# Mutating a minibinder against a bacterial DUF5348 domain-containing protein

The target is a DUF5348 domain-containing protein from bacteria.

Target sequence: MADLNMVLKETQKLNGSIRSLLRLSTYDDYDDLSGLHIDYEDGQQLFLQTELREIMEKLSDVTGRIAYLSRPVKETSRLHKNRSGRYETKGGHYYTSGSGIEALIKDDYQEVPYWVWTSVEHDGKGYYLVGHKNIRLDGLTVRVREAV

Starting minibinder: SVREILEFMTLEQFREILEGDPDLWRYYLSVYDGDVEAFFEKVKNAPPLPPPSDDDDPGGNFRMFLMRKLEARLRRWMKDYERTPEYKRLLRQQ

All structures here are predictions, and each mutation's effect comes from comparing modelled interfaces rather than from measurement.

## Round 1: glutamate in place of Ser30 and Asp80

The double mutant ranks worse than the starting design. The binder's Ser30 originally rests against target Val130 and hydrogen-bonds to the backbone of Gly131, while its Asp80 forms a salt bridge with target Arg53. The mutant cannot be placed reliably on the target, so its contacts offer no explanation.

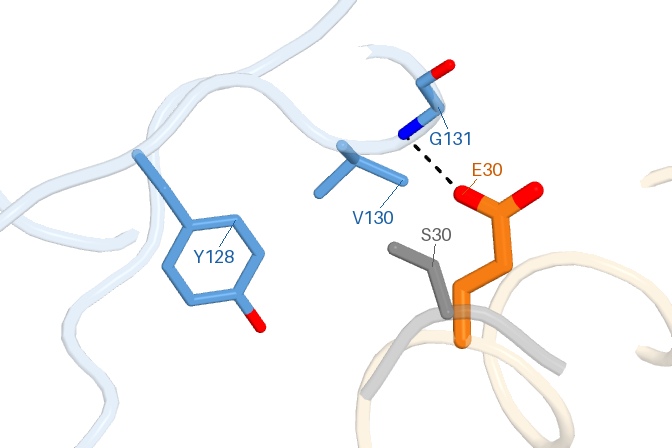
Glutamate in place of Ser30 near target Tyr128, Val130 and Gly131, with the old side chain gray, the new one orange and target residues blue. Only one of the repeated predictions is pictured each time, with dashes for its possible hydrogen bonds; the discussion ignores those that don't recur across predictions.

## Round 2: glutamate in place of Asp23, lysine in place of Arg63

This variant is a poorer predicted binder than the starting design. Binder Asp23 pairs with target Arg65 but lies near the like-charged Asp61, and binder Arg63 touches target Ser97 and Gly98 and pairs with Glu121. Both mutations preserve charge, yet the modelled complex is too uncertain to show what changes.

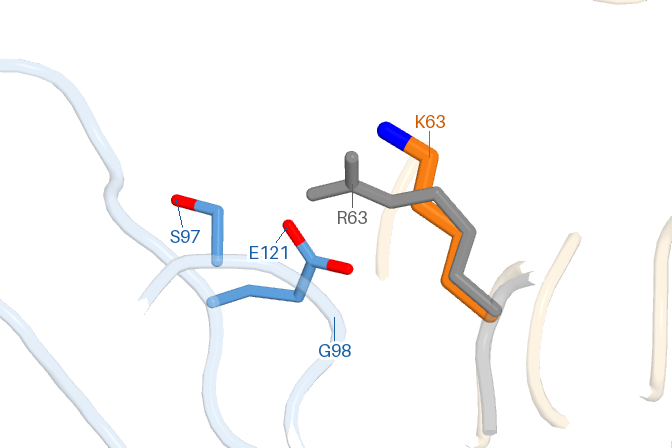
Lysine in place of Arg63, with target Ser97, Gly98 and Glu121.

## Round 3: phenylalanine in place of Pro58

The predicted effect is strongly positive. In a binder loop, Pro58 only grazes target Gly64 and Trp117. Phenylalanine nestles against Gly64, Arg65, Tyr68 and Trp117, and its backbone hydrogen-bonds to Trp117. Because glycine has no side chain, it probably leaves room on the target helix for a flat ring, with aromatic neighbours to help bury it. This becomes the best design so far.

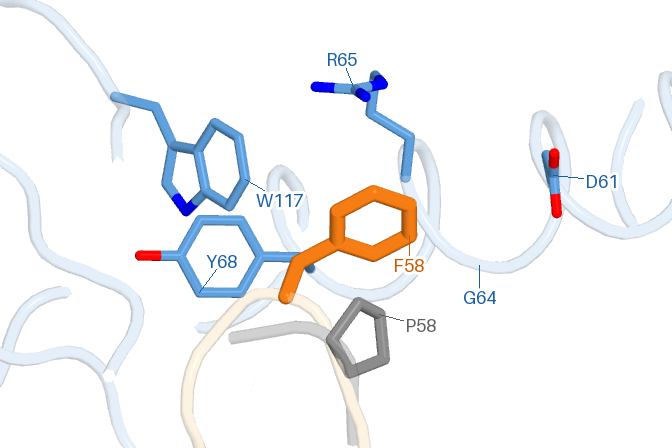
Phenylalanine in place of Pro58, with target Gly64, Arg65, Tyr68 and Trp117.

## Round 4: leucine in place of Arg73, histidine in place of Arg76

Together these rank lower than the best design so far. On the binder's fifth helix, Arg73 forms salt bridges with target Glu54 and Glu57, and Arg76 with Asp31 and Glu57. Leucine makes no lasting contact, while histidine hydrogen-bonds to Asp31 without retaining the salt bridges. Removing positive charge from this acidic patch is a plausible cause, though the mutations cannot be separated.

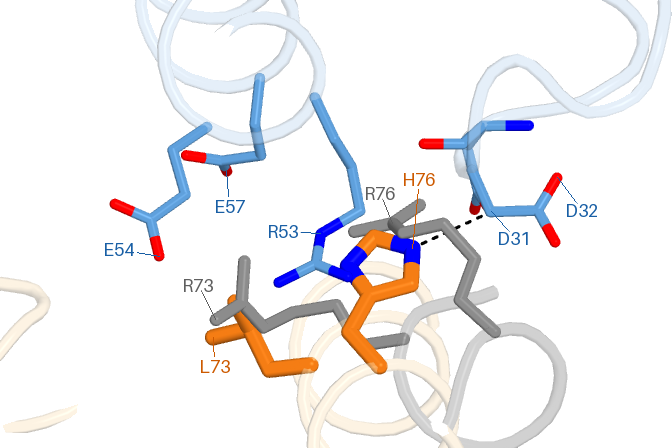
Leucine in place of Arg73 and histidine in place of Arg76, with target Asp31, Asp32, Arg53, Glu54 and Glu57.

## Round 5: arginine in place of Asn61, histidine in place of Asp80

The pair is predicted to be very damaging. Binder position 61, in the loop, only brushes target Gly98 with either side chain. The clearer change is at binder position 80, where histidine gives up the salt bridge with target Arg53. That loss may contribute, but neither mutation is tested alone.

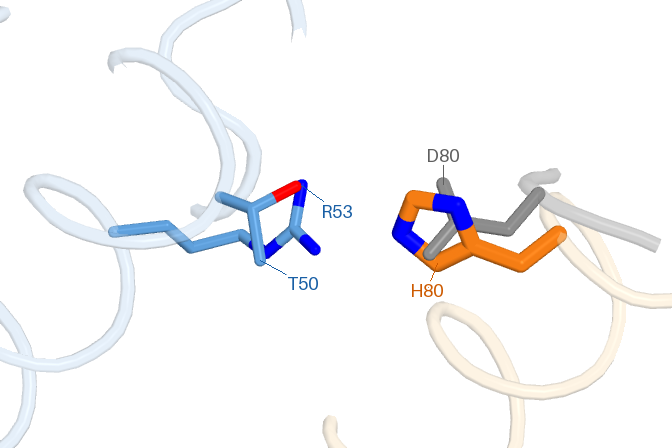
Histidine in place of Asp80, with target Thr50 and Arg53.

## Round 6: histidine in place of Ala72

This mutation ranks much worse than the best design so far. Binder Ala72 scarcely reaches target Asp31, whereas histidine presses against it. Meanwhile, binder Arg76 loses its salt bridge with Asp31 and gains one with Glu54. The larger ring seems to crowd out a useful neighbour, showing how an added contact can carry a cost.

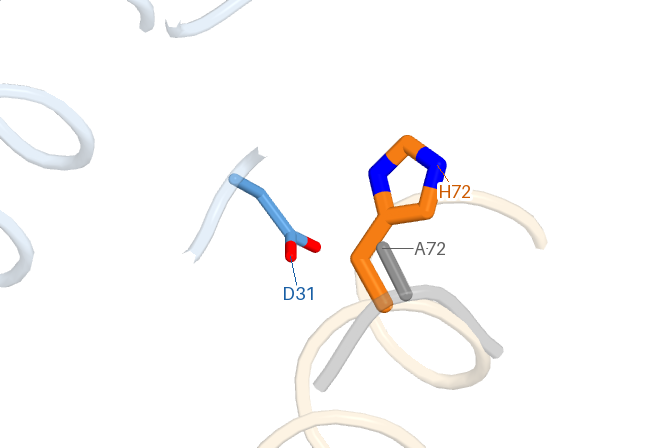
Histidine in place of Ala72, beside target Asp31.

## Round 7: tryptophan in place of Phe62, histidine in place of Phe65

The result is a better predicted binder. At binder position 62, tryptophan keeps the backbone hydrogen bond with target Gly98 and the contact with Trp117, and also reaches Ser119. Position 65 stays in marginal contact with target Asp61. Nearby, binder Asn61 now engages target Ser97 and Gly98, although binder Asp23 loses its salt bridge with target Arg65.

The broader ring may cover the target's strands more fully, but the gain belongs to the pair. Both mutations join Phe58 in the best design so far.

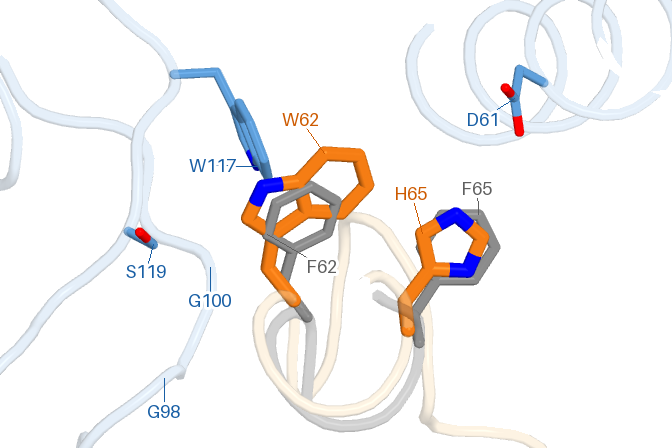
Tryptophan in place of Phe62 and histidine in place of Phe65, with target Asp61, Gly98, Trp117 and Ser119.

## Round 8: proline in place of Phe58, lysine in place of Arg73

The predicted effect is strongly negative. Proline still touches target Tyr68 and Trp117 but loses Gly64, Arg65 and the backbone hydrogen bond, and binder Trp62 slips away from target Trp117. Lysine keeps the salt bridge with target Glu57 but not with Glu54. Both the aromatic cluster and the charged patch therefore appear weakened.

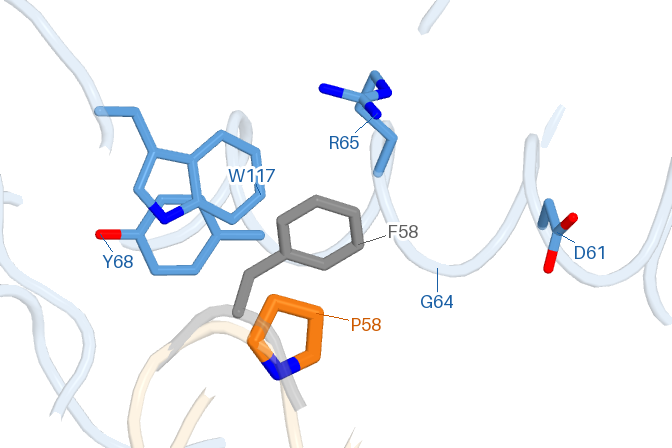
Proline in place of Phe58, with target Gly64, Arg65, Tyr68 and Trp117.

## Round 9: glycine in place of Arg63

This mutation is predicted to be tolerated, with essentially no change in rank, and is not carried forward. Glycine loses the salt bridge with target Glu121 and the contact with Ser97, yet keeps the backbone hydrogen bond with Gly98. In this design, the backbone at binder position 63 seems to matter more than the side chain.

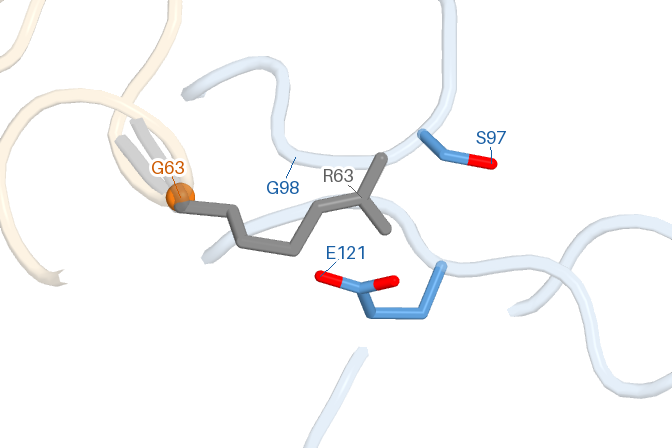
Glycine in place of Arg63, with target Ser97, Gly98 and Glu121.

## Round 10: glycine in place of Ser1, aspartate in place of Glu71

The variant ranks about level with the best design so far, which stays unchanged. Neither the binder's first residue nor position 71, on its fifth helix, contacts the target consistently before or after mutation, which fits the neutral result.

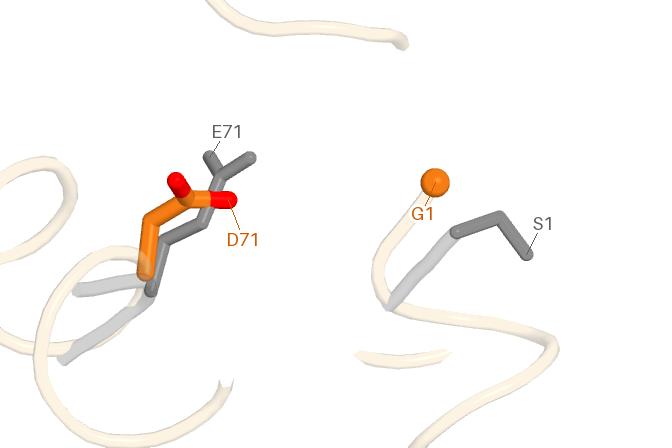
Glycine in place of Ser1 and aspartate in place of Glu71, with no target residue close enough to draw.

## Round 11: lysine in place of Leu91

The predicted effect is neutral, and the mutation is not kept. Position 91 lies on the binder's last helix, where neither side chain engages the target, so the added charge probably has little to act on.

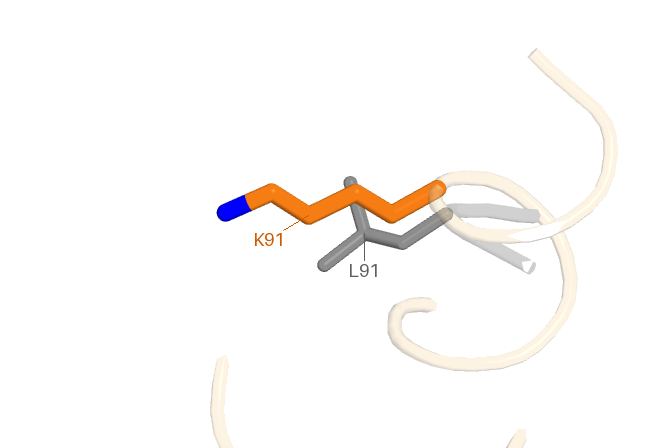
Lysine in place of Leu91, with no target residue close enough to draw.

## Round 12: serine in place of Gly20, glutamate in place of Arg83

This combination ranks lower than the best design so far. Binder position 20 loses a faint contact with target Lys58, and position 83 no longer leans on target Tyr40. Binder Arg76 also trades target Asp31 for Glu54, as in round 6. The charge reversal may unsettle this end of the interface, though serine could share responsibility.

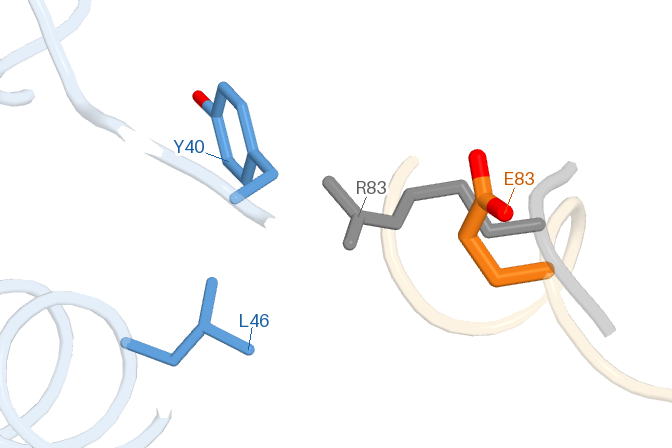
Glutamate in place of Arg83, with target Tyr40 and Leu46.

## Round 13: serine in place of Asp57 and Gly59

These loop mutations are predicted to be tolerated but bring no clear gain, so they are left behind. Binder position 57 loses its salt bridge with target Arg71, which binder Asp56 takes over. The new Ser59 also hydrogen-bonds to Arg71 and touches target Tyr68. The loop apparently has several ways to satisfy this arginine.

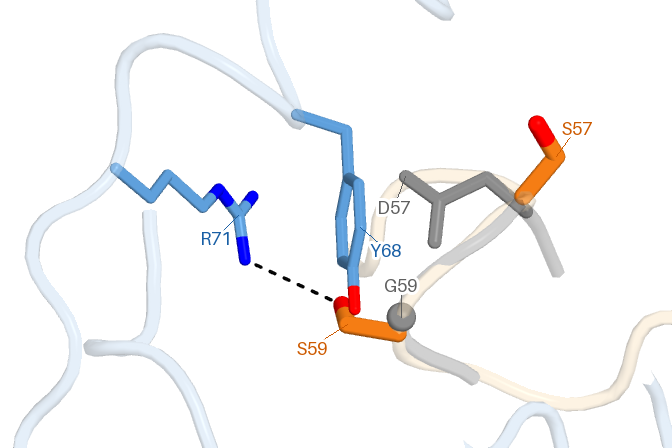
Serine in place of Asp57 and Gly59, with target Tyr68 and Arg71.

## Round 14: proline in place of Phe58

On its own, this reversal gives a poorer predicted binder. Proline touches only target Trp117, losing Gly64, Arg65, Tyr68 and the backbone hydrogen bond. This supports the value of the ring introduced in round 3. The drop is smaller than in round 8, suggesting that lysine in place of Arg73 adds a cost there.

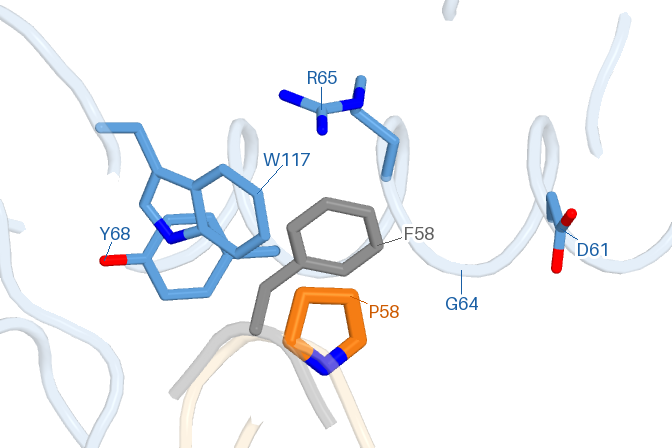
Proline in place of Phe58, with target Gly64, Arg65, Tyr68 and Trp117.

## Round 15: leucine in place of Val31, tyrosine in place of Arg83

The mutant ranks far lower than the best design so far. On the binder's third helix, Val31 skims target Glu121, Tyr128 and Val130, whereas leucine sits against Glu121. Tyrosine at binder position 83 only grazes target Tyr40. Binder Phe58 also loses target Gly64 and Tyr68, so the added bulk may shift the binder and loosen its aromatic anchor.

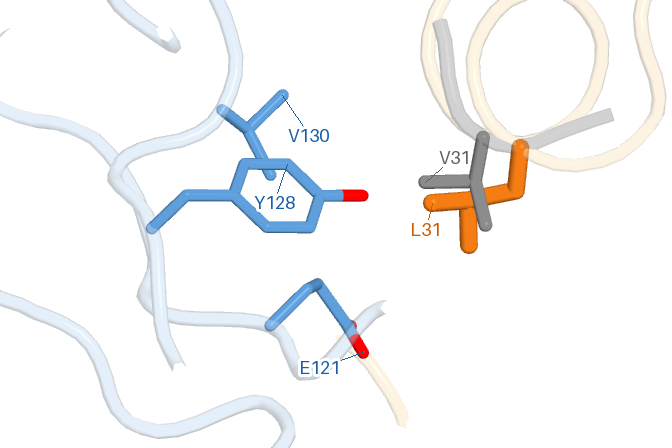
Leucine in place of Val31, with target Glu121, Tyr128 and Val130.

## Round 16: serine in place of Gly60, tyrosine in place of Trp62

The predicted effect is negative. Tyrosine retains the contacts with target Gly98, Trp117 and Ser119, but serine loses the backbone hydrogen bond that binder Gly60 makes with target Gly100. Binder Phe58 and Asn61 also lose hydrogen bonds to the target. Glycine may permit a loop shape that serine disfavours, although the smaller ring at position 62 could contribute too.

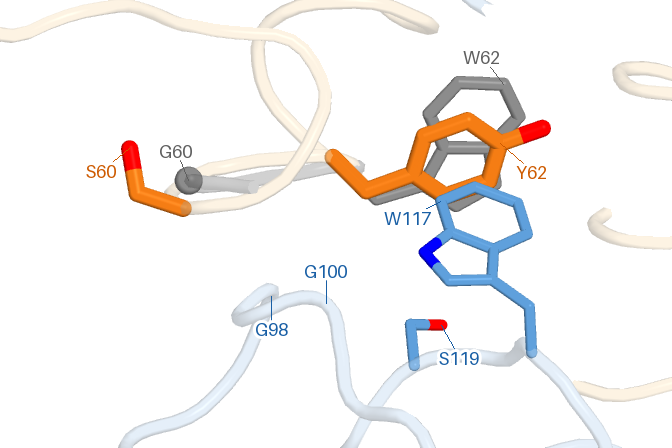
Serine in place of Gly60 and tyrosine in place of Trp62, with target Gly98, Gly100, Trp117 and Ser119.

## The resulting design

The best design overall comes from round 7, with phenylalanine in place of Pro58, tryptophan in place of Phe62 and histidine in place of Phe65. It is a far better predicted binder than the starting design, and its interface is modelled with confidence.

Final sequence: SVREILEFMTLEQFREILEGDPDLWRYYLSVYDGDVEAFFEKVKNAPPLPPPSDDDDFGGNWRMHLMRKLEARLRRWMKDYERTPEYKRLLRQQ

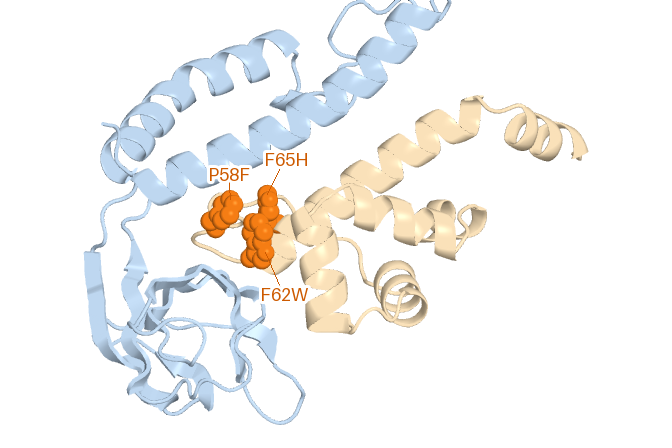
The whole final complex, with the target pale blue, the binder pale orange and side chains that differ from the start as orange spheres.

## What this target wants from a binder

Above all, the predictions favour phenylalanine over proline at binder position 58, set among target Gly64, Arg65, Tyr68 and Trp117. They also favour tryptophan at position 62, over target Trp117 and Ser119, in combination with His65. Binder Gly60, Trp62 and Arg63 make backbone hydrogen bonds with the target strand spanning Gly98 to Gly100, a pairing that appears worth preserving even though the Arg63 side chain is dispensable.

Along the binder's fifth helix, the models favour complementary charges: Arg73 and Arg76 facing target Glu54, Glu57 and Asp31, and Asp80 facing target Arg53, with Arg83 beside target Tyr40. This evidence comes from paired mutations, so each residue's share is uncertain. Binder Lys69 and Lys79 add salt bridges but are untested.

The predictions argue against a bulky residue such as histidine at binder position 72, against stripping charges from that helix and, more tentatively, against enlarging Val31 or Gly60. The changes tried at binder positions 1, 57, 59, 71 and 91 make little predicted difference.